# A minibinder for methionine–tRNA ligase

The target is methionine–tRNA ligase from Bacteria candidate phyla.

Target sequence: MISIDEFKKTELKVGKVLKVEEIEGLDKLYKLTVDLGEEKPRTILAGVKQFLKPKDLKNKNIVVVANLEPKEVRGVLSEGMLLAAEDEKGQPTLISPVAKVSPGTVIR

Starting binder: SRERERERERLIRELRRRLAEALRAEGVSEFLIRIFQGLAEYYAADDDDLEEALRSLLERYRRFARRNS

Predicted complex (target, then binder):
């Protein structure tokens, strides 16, 4: 069980995927360029490469955990984490607002 | 290669299992455990041994907990 105060320690935001790139040698991770309504877009590595194609991600709104410590992987700094739902086979699918909202919109 | 891919998949699964076990023992919520399990792929990508990857991931959680307490 989790308290509402503990839940609020995570910062969840809507991000818009501007670009999807592959990194040589990383077979599970895409490099995403994500607009979070900040001065500059963030780079976020997403472990969905085996399940989703770039067209499934580009220009889509996604849910981002925005207050995780950055992590460098193979020289690329990841500045957040994409949240996905898992279907009954454990395969990821995107979580997105049903209605139009701007990048950086807070999720609570 | 397919063999290296399968080894990485096994490492990710084991990292997630070990991380969850350790964090549950510390009383961490399933919500936060699942968020930090999502980072296992980052650590497995560097092909580090399981114990090193797990230690690093636990330290990352502990820094997060201190910053947001």
């Amino acid at each position: 069980m989790i308290s509402i105060d503990e839940f609020k320690k995570t910062e969840l935001k809507v991000g818009k995927v501007l670009k999807v790139e592959e990194i040589e040698g990383l077979d599970k991770l895409y490099k995403l360029t994500v607009d979070l309504g900040e001065e500059k877009p963030r780079t976020i590595l997403a472990g969905v490469k085996q399940f989703l194609k770039p067209k499934d991600l580009k220009n889509k709104n996604i849910v981002v955990v925005a207050n995780l410590e950055p992590k460098e992987v193979r020289g690329v700094l990841s500045e957040g984490m994409l949240l996905a739902a898992e279907d009954e086979k454990g395969q990821p699918t995107l979580i997105s607002p049903v209605a139009k909202v701007s990048p950086g919109t807070v999720i609570r | 290669s397919r063999e290296r891919e399968r080894e990485r998949e096994r490492l990710i699964r084991e990292l997630r299992r070990r991380l969850a076990e350790a964090l549950r023992a510390e009383g961490v919520s399933e919500f936060l455990i699942r968020i930090f399990q999502g980072l296992a792929e980052y650590y497995a990508a560097d092909d580090d041994d399981l114990e090193e990857a797990l230690r690093s991931l636990l330290e990352r959680y502990r820094r997060f907990a201190r910053r947001n307490s």

All structures and shifts in binding described here are computed predictions, unconfirmed by measurement.

## F31V, R60H and F64W

Problem: What do F31V in binder helix 2 and R60H and F64W in helix 3 do?

Solution: Predicted binding is much weaker, so the starting design remains the parent. W64 gains packing against target K9, T10 and L68, and H60 still bonds to the target's E69 backbone. However, V31 touches only target I2, whereas phenylalanine also covered F7 and T10. That lost cover may outweigh the gain.

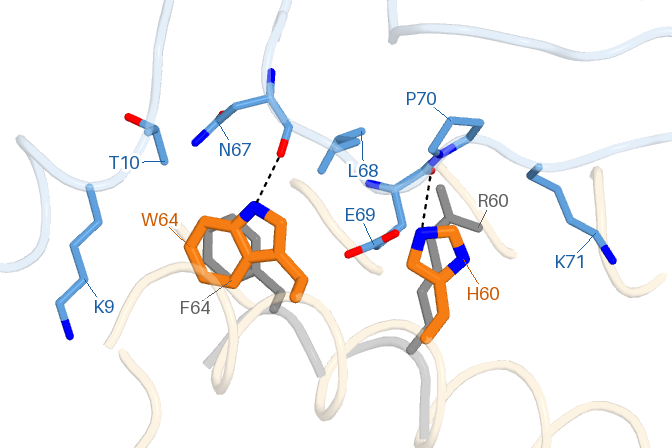
F64W and R60H near target K9, T10 and N67–K71, with old side chains gray, new ones orange and target residues blue. The close-ups each come from a single predicted structure, whose polar contacts are dashed; the text counts only contacts that most of the models share.

## I12L, S29E and Y42W

Problem: How does the parent take I12L in helix 1, S29E in a loop and Y42W in helix 2?

Solution: The modelled interface deteriorates sharply, with no reliable placement of the binder. In the parent, I12 meets target K28, S29 meets target I2, and Y42 nestles among target L29, L45, K71, V73 and S78. Tryptophan may be too bulky there, though no change is isolated.

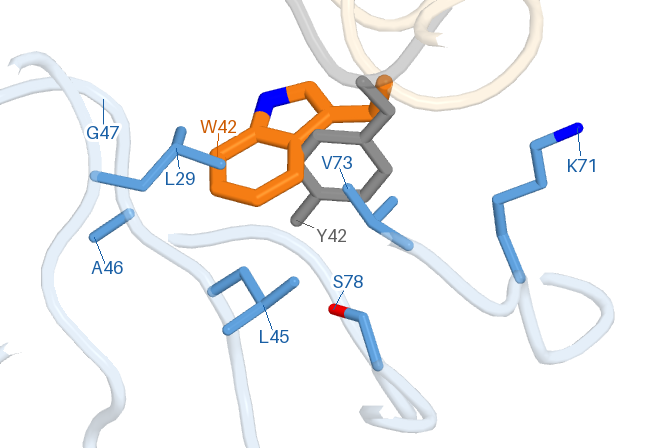
Y42W with target L29, L45, K71, V73 and S78.

## G38A, E41P and Y42L

Problem: What follows from G38A, E41P and Y42L, all in helix 2?

Solution: The candidate is expected to reduce affinity. A38 gains contact with target M81, and P41 still rests on target G47. L42 keeps target L45, K71 and V73 but gives up tyrosine's hydrogen bonds to L45, S78 and G80. Which change costs most is unclear.

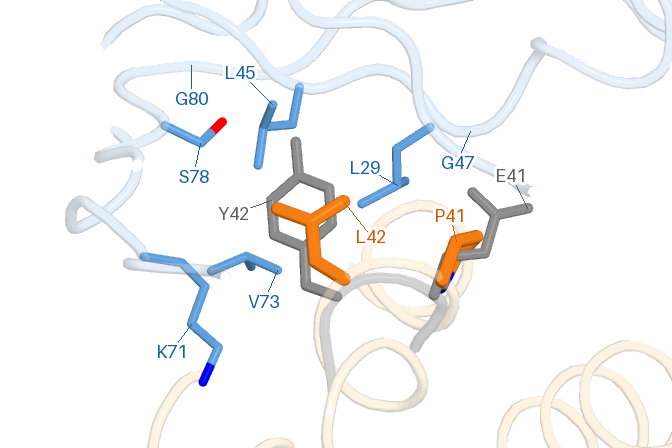
Y42L and E41P with target L45, G47, K71, V73 and S78.

## E9Q, F31W and A45V

Problem: Does the binder accommodate E9Q, F31W and A45V?

Solution: The set is predicted to be strongly deleterious, and no trustworthy complex forms. Glutamine cannot keep binder E9's salt bridge to target K28, and tryptophan may overfill the space beside target I2, F7 and T10. Valine also adds bulk where A45's backbone bonds to target R74.

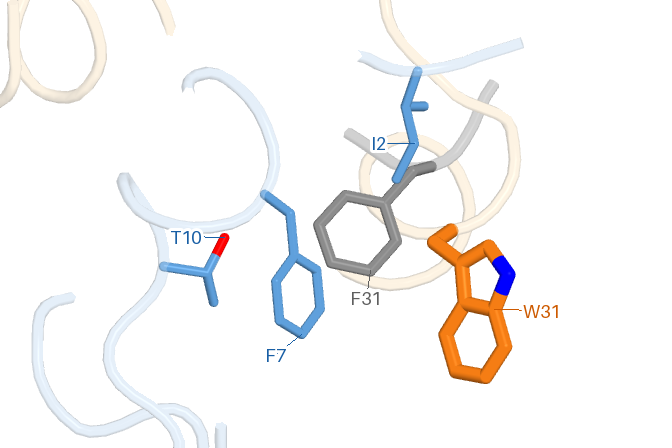
F31W with target I2, F7 and T10.

## A22R, Y42F and R60K

Problem: What happens with A22R, Y42F and R60K, one in each helix?

Solution: Predicted binding is far weaker, and the binder's position becomes uncertain. A22 has no lasting target contact. Phenylalanine lacks Y42's hydrogen-bonding hydroxyl, while lysine may not reproduce R60's bond to the target's E69 backbone.

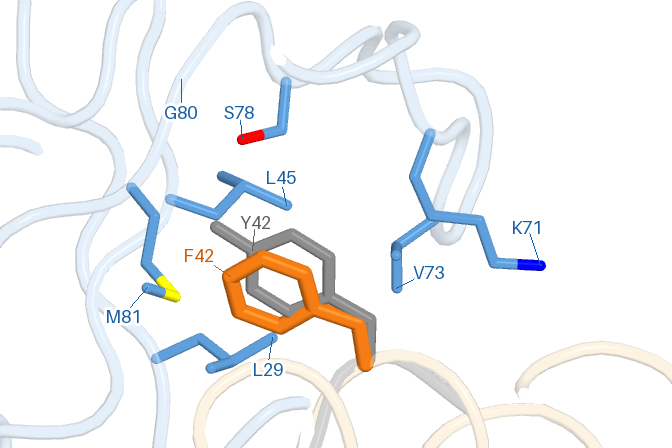
Y42F with target L45, V73, S78 and G80.

## I35L, F36M and R60K

Problem: How do the conservative changes I35L, F36M and R60K fare?

Solution: The modelled interface deteriorates severely, leaving no dependable arrangement. The parent's I35 lies against target M81 and its F36 against target L68. These greasy contacts may depend on shape, but R60K recurs here and could also be responsible.

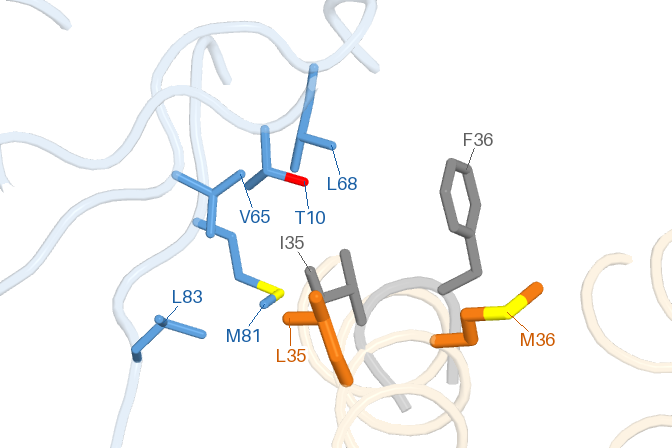
I35L and F36M with target T10, V65, L68, M81 and L83.

## Y43F, R60Y and F64W

Problem: What comes of the aromatic changes Y43F, R60Y and F64W?

Solution: This candidate is expected to enhance affinity and becomes the parent. F43 keeps contact with target K71, and Y60 preserves the bond to the target's E69 backbone. Where F64 only grazed the target, W64 presses against K9, T10 and L68 and bonds to the N67 backbone. Its larger ring and NH donor plausibly help, this time with binder F31 intact.

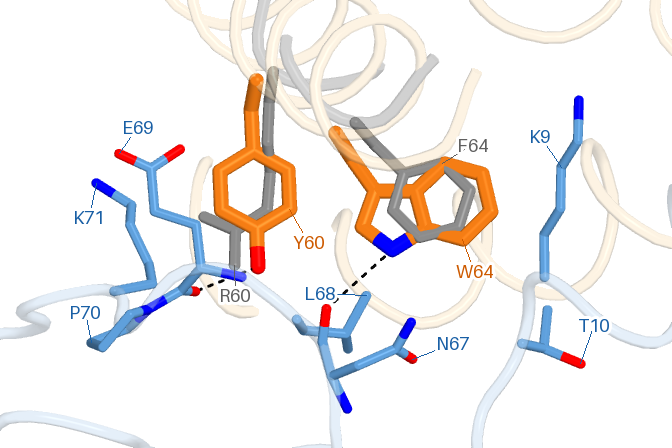
R60Y and F64W with target K9, T10 and N67–K71.

## L32A, A45V and W64L

Problem: What is the effect of L32A and A45V in helix 2 with W64L in helix 3?

Solution: Predicted binding weakens greatly, without a credible docked structure. Leucine cannot supply W64's hydrogen bond to target N67 or its broad ring, and alanine shortens L32's reach toward target E6. Both losses may matter, while A45V's share is unknown.

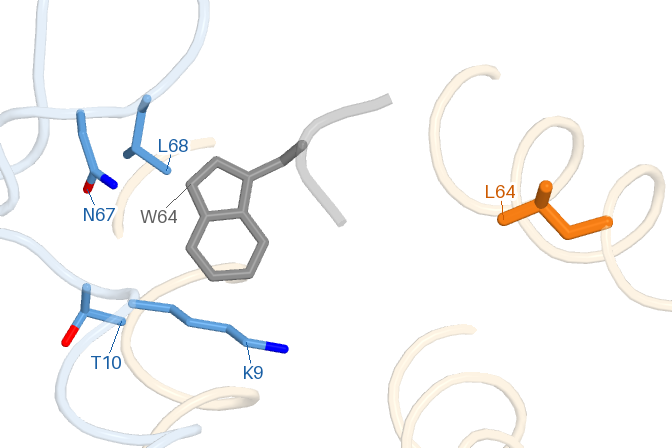
W64L overlaid on the parent's pose, with target K9, T10, N67 and L68.

## E41P, Y42L and D46E

Problem: What do E41P and Y42L do alongside the loop change D46E?

Solution: The modelled interface improves, and all three carry forward. P41 settles on target G47, which E41 only brushed. L42 holds target L45, K71 and V73 without tyrosine's hydrogen bonds. E46 retains contact with target V73 and the R74 backbone but loses the R74 salt bridge. Elsewhere, binder R16 pairs with target E86. E41P and Y42L fared poorly with G38A in the earlier parent, so context evidently matters.

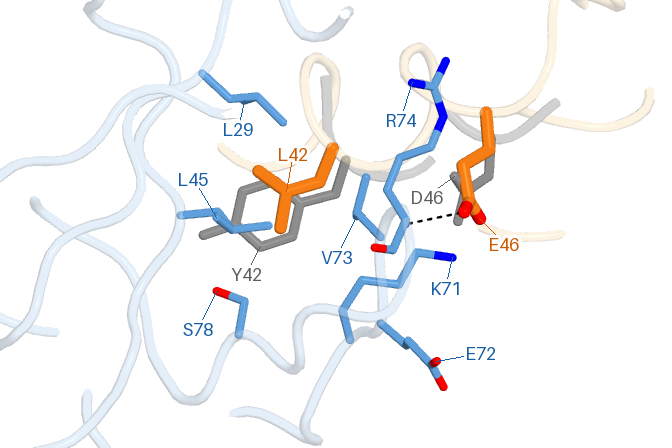
Y42L and D46E with target L45, K71, V73 and R74.

## R8Y, E9M and P41R

Problem: How does the parent respond to R8Y and E9M in helix 1, plus P41R?

Solution: The combination is predicted to be deleterious. R41 gains a salt bridge to target E86, Y8 lies against target K28 and Q50, and M9 reaches target F51. Yet helix 1 loses its salt bridges to target D27 and K28, which the new contacts apparently do not repay.

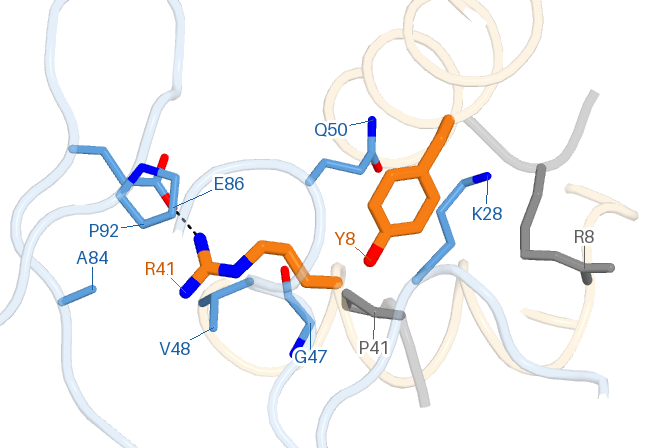
P41R and R8Y with target K28, G47, Q50, E86 and P92.

## R8H, F43Y and E46Y

Problem: Where do R8H, F43Y and E46Y lead?

Solution: They are expected to reduce affinity drastically, and the model finds no convincing fit. Histidine is a short, mostly neutral substitute for R8's pairing with target D27. The tyrosines add a hydroxyl near target K71 and a ring near V73 and R74, but their separate effects are unknown.

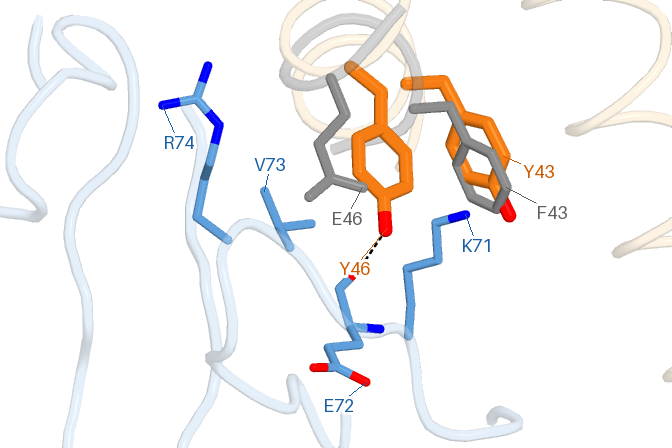
E46Y and F43Y with target K71–R74.

## R16I, L42F and R63K

Problem: What results from R16I, L42F and R63K, spread across the three helices?

Solution: Predicted binding is much weaker. F42 adds contact with target L29, but I16 loses the salt bridge to target E86 and K63 the one to target E69. Binder E5 and R8 also lose contacts with target K28, so the bigger ring may be nudging the binder out of place.

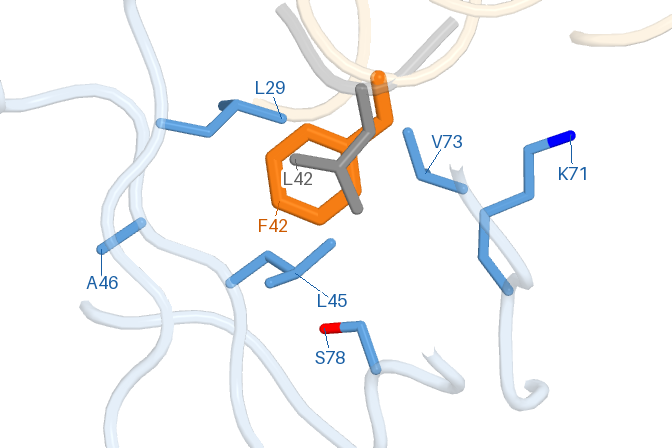
L42F with target L29, L45, K71 and V73.

## E5D, E46Q and R63L

Problem: Do E5D, E46Q and R63L alter the prediction?

Solution: The candidate is predicted to be neutral, and the parent stays. D5 loses its hold on target K28, Q46 only skims target V73 and R74, and L63 touches target E69 without a salt bridge. The lost interactions appear dispensable here.

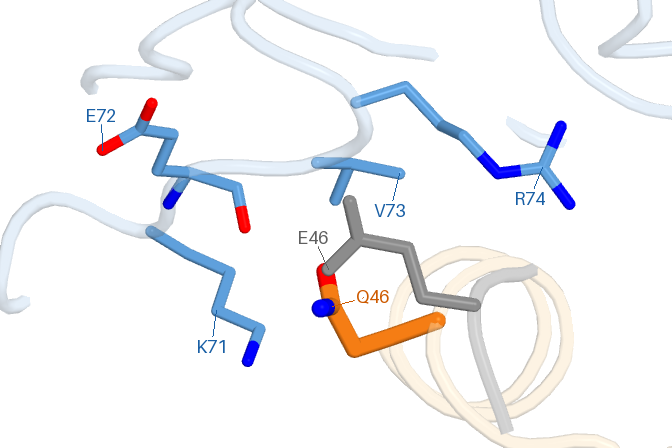
E46Q with target K71–R74.

## F31V, L39Y and F43Y

Problem: How does helix 2 handle F31V, L39Y and F43Y?

Solution: The modelled interface deteriorates markedly. Y39 still meets target L68 and M81, and Y43 still meets target K71. V31, however, merely grazes target F7, abandoning I2 and T10. This second setback with F31V suggests that the patch needs more than a small side chain.

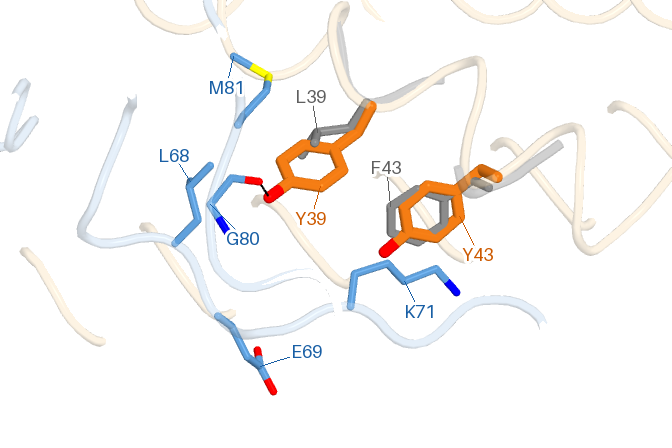
L39Y and F43Y with target L68, K71 and M81.

## A45V, E46D and R63E

Problem: What do A45V, E46D and the charge reversal R63E bring?

Solution: Predicted binding is essentially unchanged, so none is kept. V45 gains packing on target L26, V73 and R74, and D46 forms a salt bridge with R74. Meanwhile, E63 faces the like charge of target E69, and binder R16 loses target E86. Gains and losses may cancel.

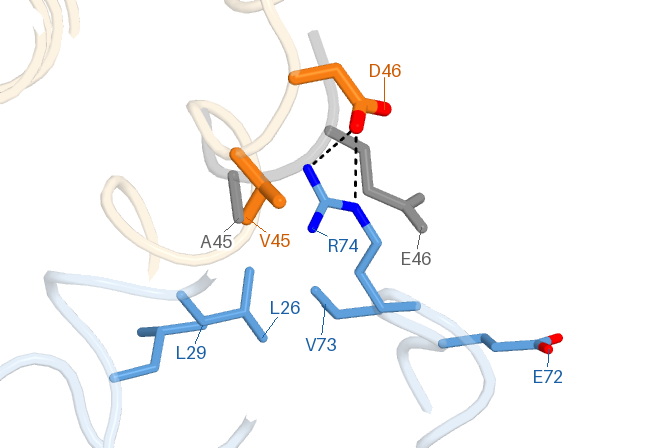
A45V and E46D with target L26, V73 and R74.

## L39E, L42Y and Y60F

Problem: What happens when L39E and Y60F accompany L42Y, a return to tyrosine?

Solution: A large reduction in affinity is expected, and the binder shifts. E39 leaves target L68, Y42 moves to target K28, G47 and F51, and binder F43 takes over target L45 and V73. F60 lacks the hydroxyl to bond with the target's E69 backbone. That loss, or a charge beside greasy target M81, may drive the rearrangement.

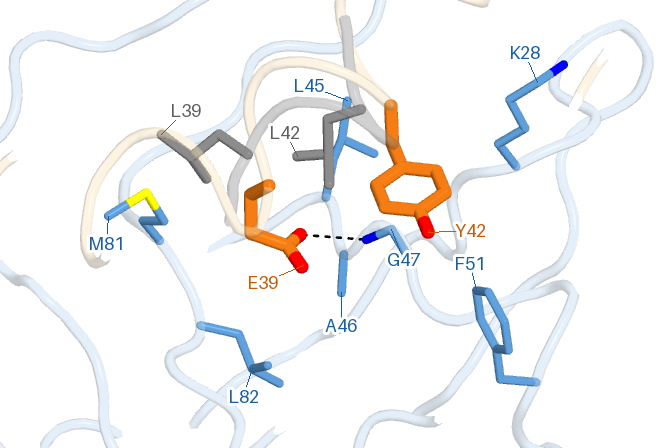
L42Y and L39E, with the old binder overlaid on the new pose, near target K28, G47, F51 and M81.

## R8K, E46D and Y60H

Problem: How do R8K, E46D and Y60H compare with the parent?

Solution: They are predicted to be neutral and are not retained. K8 loses the salt bridge to target D27, while D46 trades target V73 and R74 for a salt bridge with K71. H60 maintains the bond to the target's E69 backbone, suggesting histidine can stand in for tyrosine.

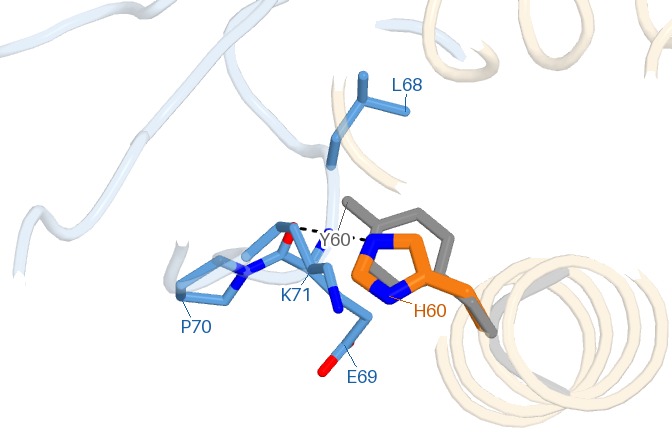
Y60H with target L68–K71.

## E9D, L39Q and R55A

Problem: What is the result of E9D, L39Q and R55A, one per helix?

Solution: Predicted binding is stronger, making this the new parent. D9 keeps the salt bridge to target K28 but releases Q50. Uncharged Q39 lies against target L68 and M81, as leucine did, and binder position 55 has no stable target contact either way. Binder R16 and R63 lose their salt bridges, so the contacts do not explain the gain.

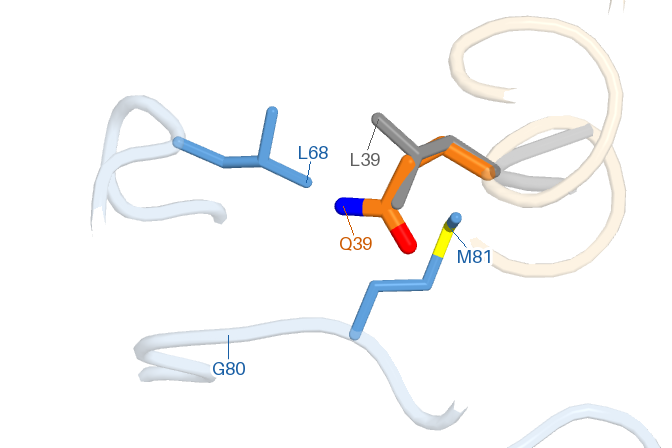
L39Q with target L68, G80 and M81.

## E5V, F43Y and A45S

Problem: What effect do E5V, F43Y and A45S have?

Solution: The candidate is expected to reduce affinity and is set aside. V5 removes a like-charge pairing with target D27 but loses a hydrogen bond to K28. Y43 still touches target K71, S45 makes only glancing contacts, and binder R16 and R63 regain their salt bridges. The cause is unclear, although every candidate with F43Y falls behind its parent.

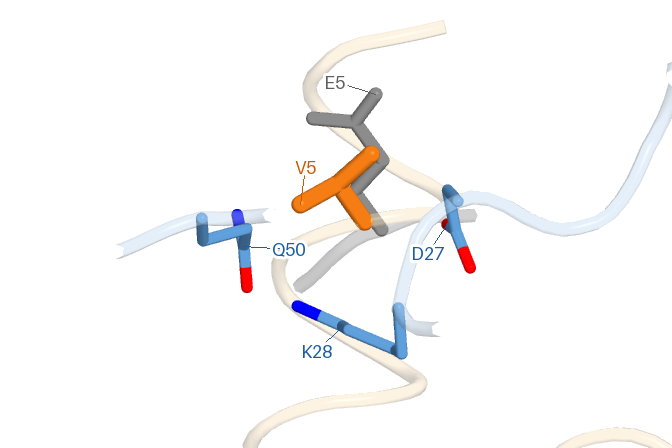
E5V with target D27, K28 and Q50.

## What the predictions favor

The best design carries E9D, L39Q, E41P, Y42L, Y43F, D46E, R55A, R60Y and F64W. Its predicted binding is far stronger than the starting design's, and its interface is modelled with confidence.

Final binder: SRERERERDRLIRELRRRLAEALRAEGVSEFLIRIFQGQAPLFAAEDDDLEEALASLLEYYRRWARRNS

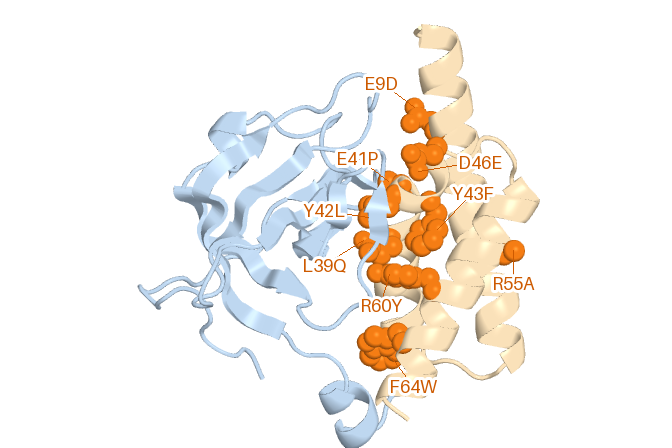
The final complex, with the target pale blue, the binder pale orange and side chains that differ from the start as orange spheres.

Because changes come in groups, preferences at single positions are inferences. The predictions favor a largely hydrophobic core: binder F31 against target I2, F7 and T10, I35 and F36 against target M81 and L68, L42 against target L45 and V73, and F43 against target K71. Binder W64 adds a broad ring and a hydrogen bond to target N67, while position 60 suits tyrosine or histidine donating a bond to the target's E69 backbone.

At the edge, the models favor an acid at binder position 9 facing target K28, and positions 46 and 63 accept varied side chains. They argue for caution with valine or tryptophan at binder 31, a negative charge at 39, lysine at 60, and aromatic rings at 42 or tyrosine at 43 once P41 is in place. Extra salt bridges alone do not ensure stronger predicted binding.